The starting design is an antibody Fv, a heavy and a light variable domain, set against the DAC domain of the DNA integrity scanning protein DisA from Clostridioides difficile. All structures and effects described here come from computational prediction, not from measurement.

Target: NKNMLYALKMISPGTPLRLGLNNVLRAKTGGLIVIATNEDVMKIVDGGFAINAEYSPSYLYELAKMDGAIVLSGDVKKILFANAQLIPDYFIETSETGTRHRTAERVAKQTGAIVIGISQRRNVITVYRGNEKYVVEDISK

Starting design: VH: QITLKESGPTLVKPTQTLTLTCTFSGFSLSTYGMLASWIRQPPGKALEWLALISSEDKKLNNPSLKSRLTVTKDTSKNQVVLTMTNMDPVDTATYYCARLRHNGTFDYWGQGTLVTVSS VL: DIQMTQSPSSLSTSVGDRVTITCRASQGISDELAWYQQKPGKAPKLLIYETTKLQSGVASRFSGSGSGTDFTFTISSLQPEDVATYFCQQYETPNLTFGQGTKLEIK

Predicted starting complex, target first:
Amino acid sequence: NKNMLYALKMISPGTPLRLGLNNVLRAKTGGLIVIATNEDVMKIVDGGFAINAEYSPSYLYELAKMDGAIVLSGDVKKILFANAQLIPDYFIETSETGTRHRTAERVAKQTGAIVIGISQRRNVITVYRGNEKYVVEDISK
Amino acid sequence: QITLKESGPTLVKPTQTLTLTCTFSGFSLSTYGMLASWIRQPPGKALEWLALISSEDKKLNNPSLKSRLTVTKDTSKNQVVLTMTNMDPVDTATYYCARLRHNGTFDYWGQGTLVTVSS
Amino acid sequence: DIQMTQSPSSLSTSVGDRVTITCRASQGISDELAWYQQKPGKAPKLLIYETTKLQSGVASRFSGSGSGTDFTFTISSLQPEDVATYFCQQYETPNLTFGQGTKLEIK
């Protein structure tokens, strides 16, 4: 539970990461973002473009227009990859529906990393870490 | 380039056990996260997924056939093997092996082998 | 398991025509639908995955749309080499299932 609290602090209103996530929500593109808190994340990343640039909310917005995942450094200071394919273990069970959120849950369970799914249909941000899931409420605070 | 080839008998008698082998070329079955699968297509009918196996030897069978199916692999020969027991004329079909992507789609297929079950 | 029903079962049309094939799932499958082309005597070839995404090397005249239970496959301008049977496949559940196919012919 304390691991999820750490993830939720990263996306608190006003943080650089939260500003980027809100931009992606407004763009209606959907999104799949992995925060590489450990080296196991890179084992399940296939392809994509190496970006290796400083993180900014506007860069997250532009890069999320591409298909695939965006991989951020564990401290959220850099964007490492965009347009990446995530290849989690097929056998990891998930209660989610749809490609994006099923992938996000599996990656989080497999690696223990923080994974964020953005649904344009439901207009929500969902945070996954380990076996835990949290849907971010759309509250102006 | 990646190719898959099915081999095995083309005629089997009812009640016998079918054994089919799929040989991969251009891709290693020991590659992490690799998934191989068997699918069949009865003449004029829909494709039916049968079974799959991962490089880590995890397996799933179609529940409607699960007790009849065994899937194994031989990494040294780069082969996947399907065994199907108690064959019946309704099992007459073209049998395909295919590579399964992590998302559940099949990106490479063998040419298939027709197996006829008849006395 | 999830049953996939295609319509029509066969279709005969002219080169250059727009072709539309539908696929209906017995329950919601979100965007987890693929389309395959199977030419006579050949194995299926993946054309579209995730409802709308073209597989590498697939011509842009092929497209897909839909969500939930109702899905559409379109060929914008039929070419002679497109004579084939087309199948949908759901992958929302581990018990992967396919539609019965639509045979496409040229008049």

Residues are numbered sequentially along each chain, not by an antibody scheme. Binder residues are marked heavy or light, and unmarked ones belong to the target.

The heavy chain covers the target loop from L86 to F91. Heavy L35, L52 and L100 gather around the Y90 and F91 rings, heavy K58 forms a salt bridge with D89, and heavy H102 hydrogen-bonds to the L86 backbone while leaning on I87. Heavy Y32 bonds to Q110 on a helix. The light chain holds T97 to R102 through light D31, E32, E50 and E92, and light K53 pairs with D67.

If the swap heavy H102L is made, the binder is predicted to bind far worse. Leucine at this CDR-H3 position rests against I87 and Y90, but its side chain cannot hydrogen-bond to the L86 backbone. Hydrophobic contact alone seems a poor substitute for a polar ring.

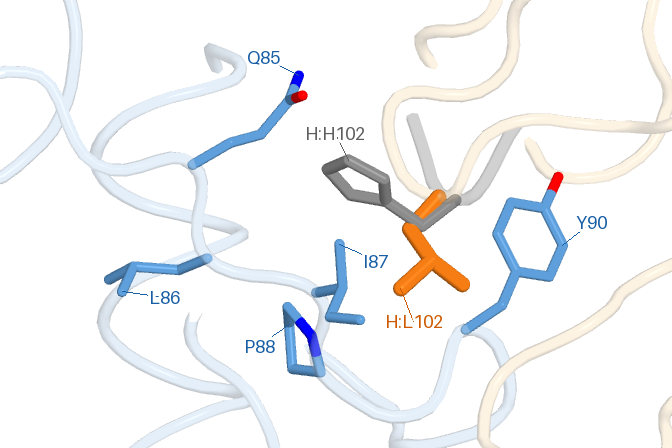
Heavy H102L beside L86, I87 and Y90, with the old side chain gray, the new one orange and target residues blue. Throughout, dashed lines are the polar contacts of just the one model drawn; the text goes by what most predictions agree on, which may be fewer bonds.

With heavy H102G, the binder is expected to bind less tightly than the start. Glycine gives up the L86 bond and only grazes I87, and the light K53 salt bridge disappears too. The contacts do not explain why glycine costs less than leucine.

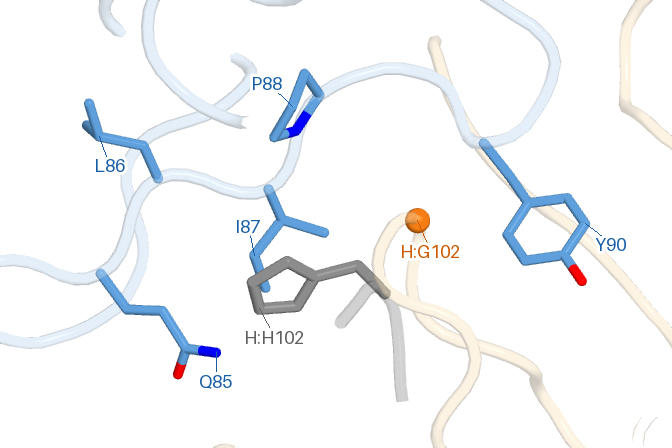
Heavy H102G with L86, I87, P88 and Y90.

Summary for heavy K58L/G104M with light E92L: a large predicted setback. The swaps remove the charge that pairs with D89, add bulk beside Y90 and replace a glutamate lying on T97. The complex cannot be modelled reliably, so the cause remains open.

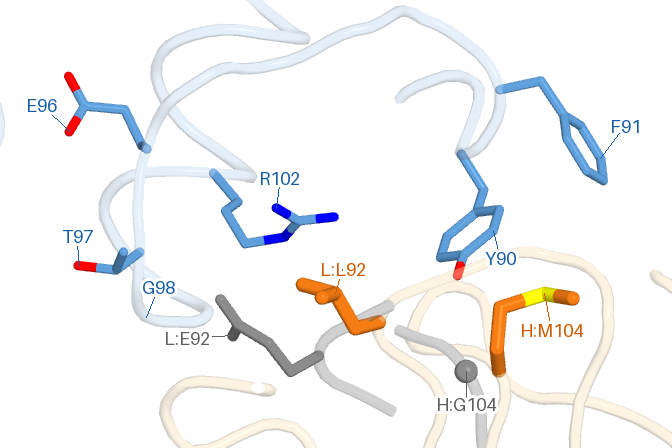
Light E92L and heavy G104M near Y90, T97 and R102.

The next step changes the starting design by heavy R101G and light K53T/E92Y. What follows for predicted binding is severe impairment. Heavy R101 only brushes Y90, whereas light K53 makes a salt bridge to D67 that threonine cannot. That loss may matter, but there is no dependable structure to confirm it.

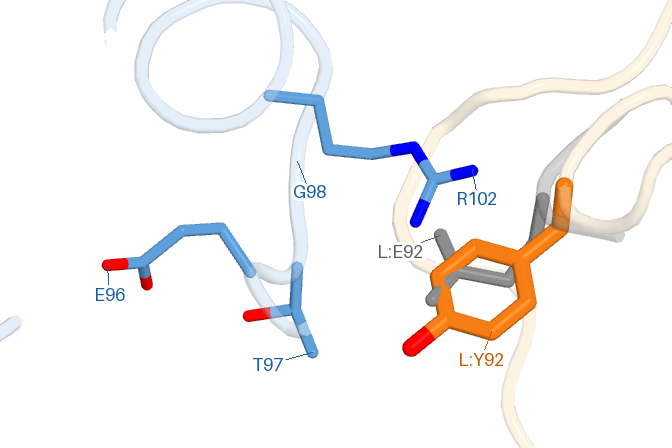
Light E92Y with T97, G98 and R102.

The light E92N variant, modelled with the target, is seemingly no different as a binder. This CDR-L3 residue loses its contact with T97 but still bonds to R102 through its own backbone, and light S30 gains a bond to the G98 backbone. The negative charge looks dispensable here. The start remains the best design so far.

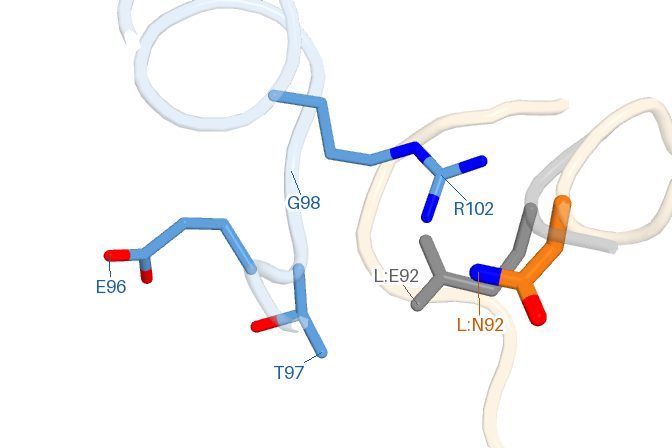
Light E92N next to T97, G98 and R102.

If the binder is edited by heavy H102Y and light P94K, it is predicted to bind more strongly. Tyrosine trades the L86 bond for a longer reach, lying against P88, Y90 and the helix residues T103 and R106, and hydrogen-bonding to R106. Light K94 packs against Y90, though its charge sits close to that of R106. Bridging loop and helix plausibly helps, but neither swap is tested alone. Both are carried forward.

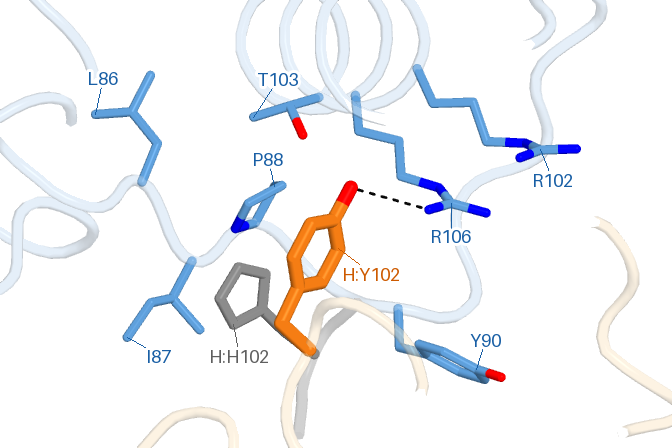
Heavy H102Y among P88, Y90, T103 and R106.

If heavy L35G/Y102V and light E32D are made, predicted binding is far worse than for the best design so far. No trustworthy placement emerges. By chemistry alone, glycine removes a side chain that supports Y90, valine lacks the hydroxyl for R106, and aspartate shortens the reach toward R102.

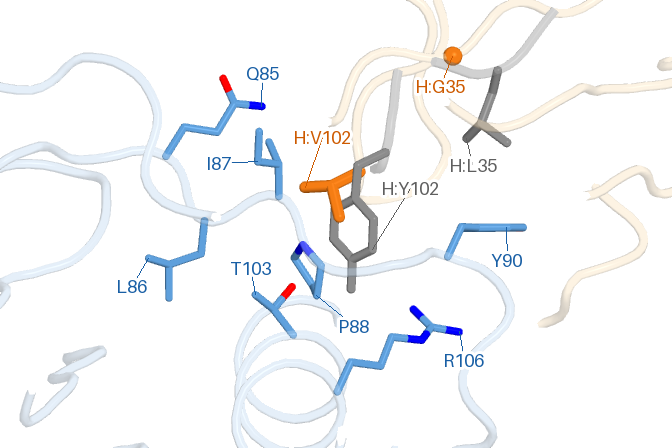
Heavy L35G/Y102V with P88, Y90, T103 and R106.

With light E32S, the binder is expected to bind more tightly. The CDR-L1 glutamate touches G98, bonds to T99 and forms a salt bridge with R102, whereas serine simply hydrogen-bonds to R102. New bonds appear from heavy Y32 to the I87 backbone and from light E92 to the G98 backbone. Since light E92 already pairs with R102, a small neutral neighbor may let the interface settle better. This swap is kept.

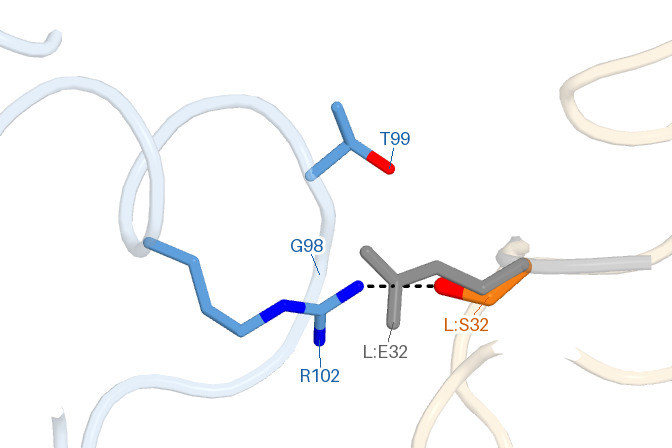
Light E32S beside G98, T99 and R102.

Summary for heavy L60Y with light E92Q/K94W: a major setback in computed binding. Glutamine cannot keep the R102 salt bridge, and large rings arrive at positions next to F91 and Y90. Crowding is possible, but the modelled arrangement is too uncertain to tell.

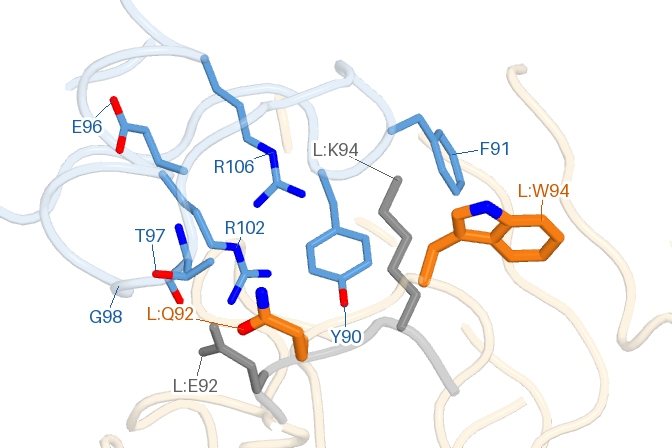
Light E92Q/K94W with Y90, F91, R102 and R106.

The binder is next changed by heavy K58N and light D31N/E92S. The predicted result is a steep loss of binding. Heavy N58 still touches F91 but loses the salt bridge to D89, and light S92 loses the one to R102. Light N31 gains a bond to the T99 backbone, apparently too little to compensate.

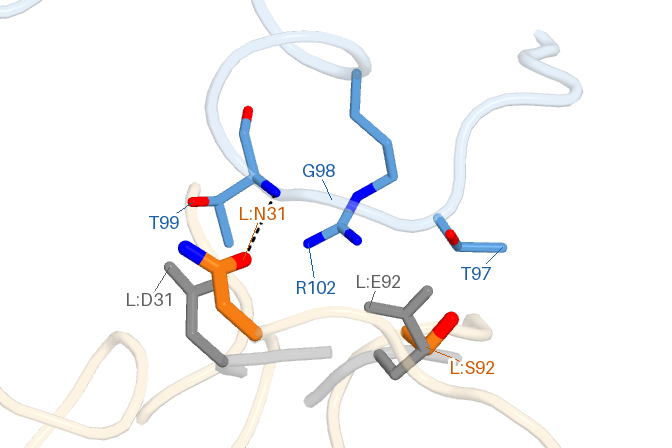
Light D31N/E92S near T97, T99 and R102.

The variant with heavy L35M/Y102F and light S30Y, modelled in complex, is seemingly a weaker binder. Methionine keeps the Y90 contact, and light Y30 finds T97. Phenylalanine lies along Q85 to P88 and lets go of T103 and R106, suggesting that the tyrosine hydroxyl helps hold the ring against the helix.

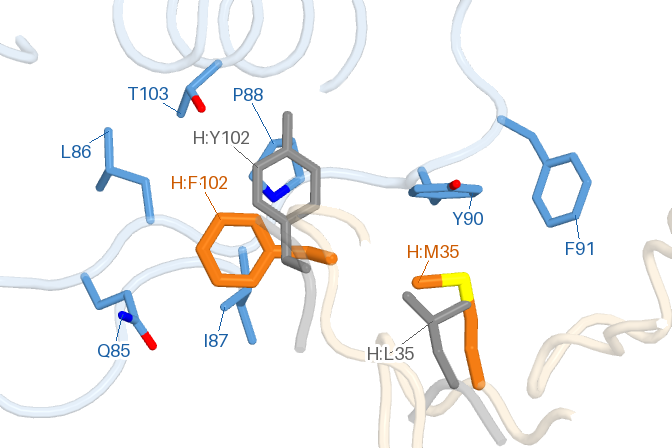
Heavy L35M/Y102F with Q85 to P88, Y90 and T103.

If the binder is edited by heavy Y32P and light E92D, it is predicted to bind less strongly. Proline in CDR-H1 abandons I44, I87 and Q110, and heavy Y102 also slips from Y90 and R106. Aspartate preserves the R102 salt bridge, so the heavy chain losses are the likelier cause.

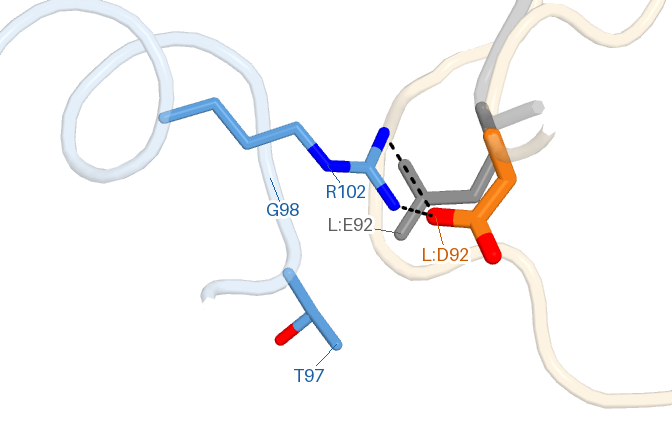
Light E92D beside T97, G98 and R102.

If heavy Y32P and light S32Y/E92D are made, the binder is expected to bind far worse than the best design so far. Only light S32Y distinguishes this step from the previous one. The tyrosine touches G98, T99 and R102 and bonds to the target backbone, yet the loss deepens. Bulk appears unwelcome here even when it adds contacts.

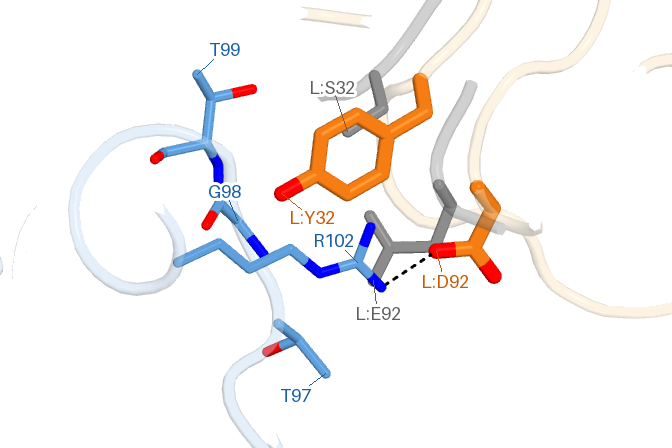
Light S32Y/E92D with G98, T99 and R102.

With heavy K58L and light K94F, the binder is expected to bind much less tightly. Leucine cannot pair with D89, and phenylalanine replaces a lysine that lies on Y90 and bonds to its backbone. No convincing binding mode is found, so the new contacts are unknown.

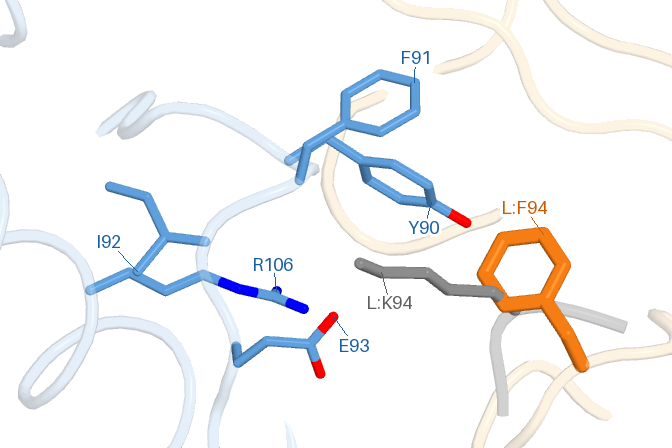
Light K94F laid onto the earlier design's pose, near Y90, F91 and R106.

Summary for heavy N103P with light T51V/E92F: a predicted improvement. Phenylalanine gives up the R102 salt bridge but packs against T97 and R102, while its backbone bonds to R102. Nearby, light S30 meets T97 and light D31 bonds to T99 again, although light S32 loses its bond to R102. Heavy P103 only skims Y90 and T99 and may stiffen CDR-H3, while light V51 makes no lasting contact. The ring is a plausible contributor, but its effect is not isolated. All three swaps are carried forward.

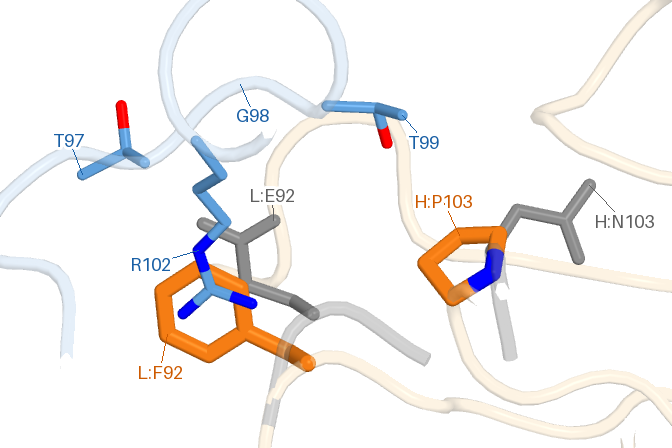
Light E92F and heavy N103P with T97, T99 and R102.

This design is changed by heavy Y102W and light T52S. What follows for predicted binding is impairment. Tryptophan covers much the same surface as tyrosine, adds Y90 and keeps a hydrogen bond to T103, but loses the one to R106. Light position 52 has no stable contact before or after, which points toward the ring swap.

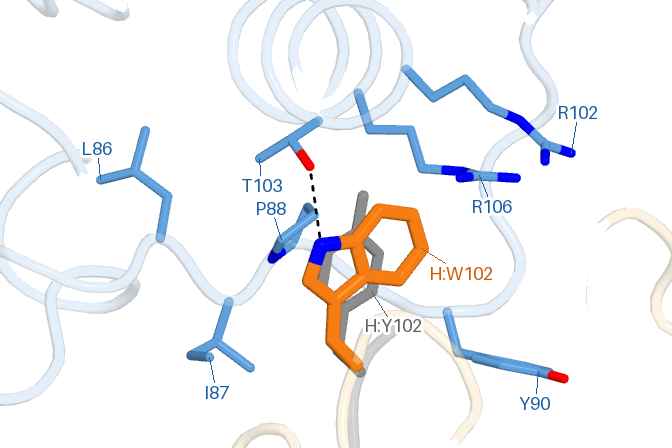
Heavy Y102W among P88, Y90, T103 and R106.

The heavy S54L/L100I/Y102W variant, modelled with the target, is seemingly weaker than the best design so far. Heavy L54 gains contact with F91, but heavy I100 loses Y90, and tryptophan again makes no hydrogen bond to R106. Either loss could outweigh the added packing.

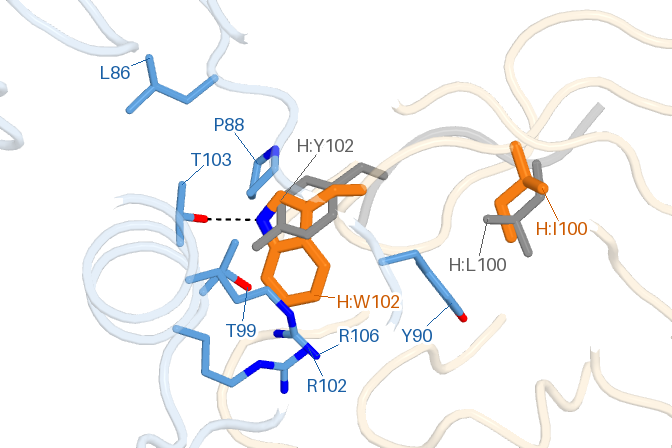
Heavy L100I/Y102W with P88, Y90, T103 and R106.

The best design overall carries heavy H102Y/N103P and light E32S/T51V/E92F/P94K. It is predicted to bind far better than the start, with a confidently modelled interface.

Final design: VH: QITLKESGPTLVKPTQTLTLTCTFSGFSLSTYGMLASWIRQPPGKALEWLALISSEDKKLNNPSLKSRLTVTKDTSKNQVVLTMTNMDPVDTATYYCARLRYPGTFDYWGQGTLVTVSS VL: DIQMTQSPSSLSTSVGDRVTITCRASQGISDSLAWYQQKPGKAPKLLIYEVTKLQSGVASRFSGSGSGTDFTFTISSLQPEDVATYFCQQYFTKNLTFGQGTKLEIK

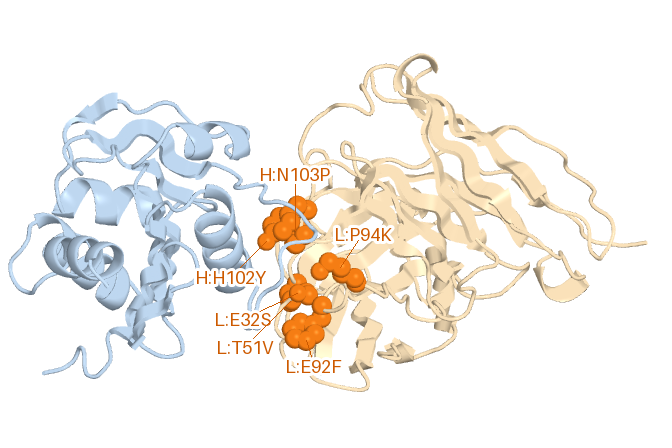
The whole final complex, with the target pale blue, the binder pale orange and side chains that differ from the start as orange spheres.

Against this target, the predictions favor a binder that surrounds Y90 and F91 with hydrophobic side chains, as heavy L35, L52 and L100 do. They favor tyrosine at heavy 102, spanning the loop and helix and bonding to T103 and R106. They also support keeping heavy Y32 against I44 and Q110, heavy K58 against D89 and light K53 against D67, although these are only ever replaced alongside other residues. Near T97 to R102, the preferred arrangement is a small polar serine at light 32, an aspartate at light 31 bonding to T99, and phenylalanine at light 92, at least together with its companion swaps.

The predictions disfavor aliphatic residues or glycine at heavy 102, replacing its tyrosine with rings that miss the R106 bond, adding bulk at light 32, and combinations that remove the lysines facing D89 or D67 or put an aromatic ring at light 94.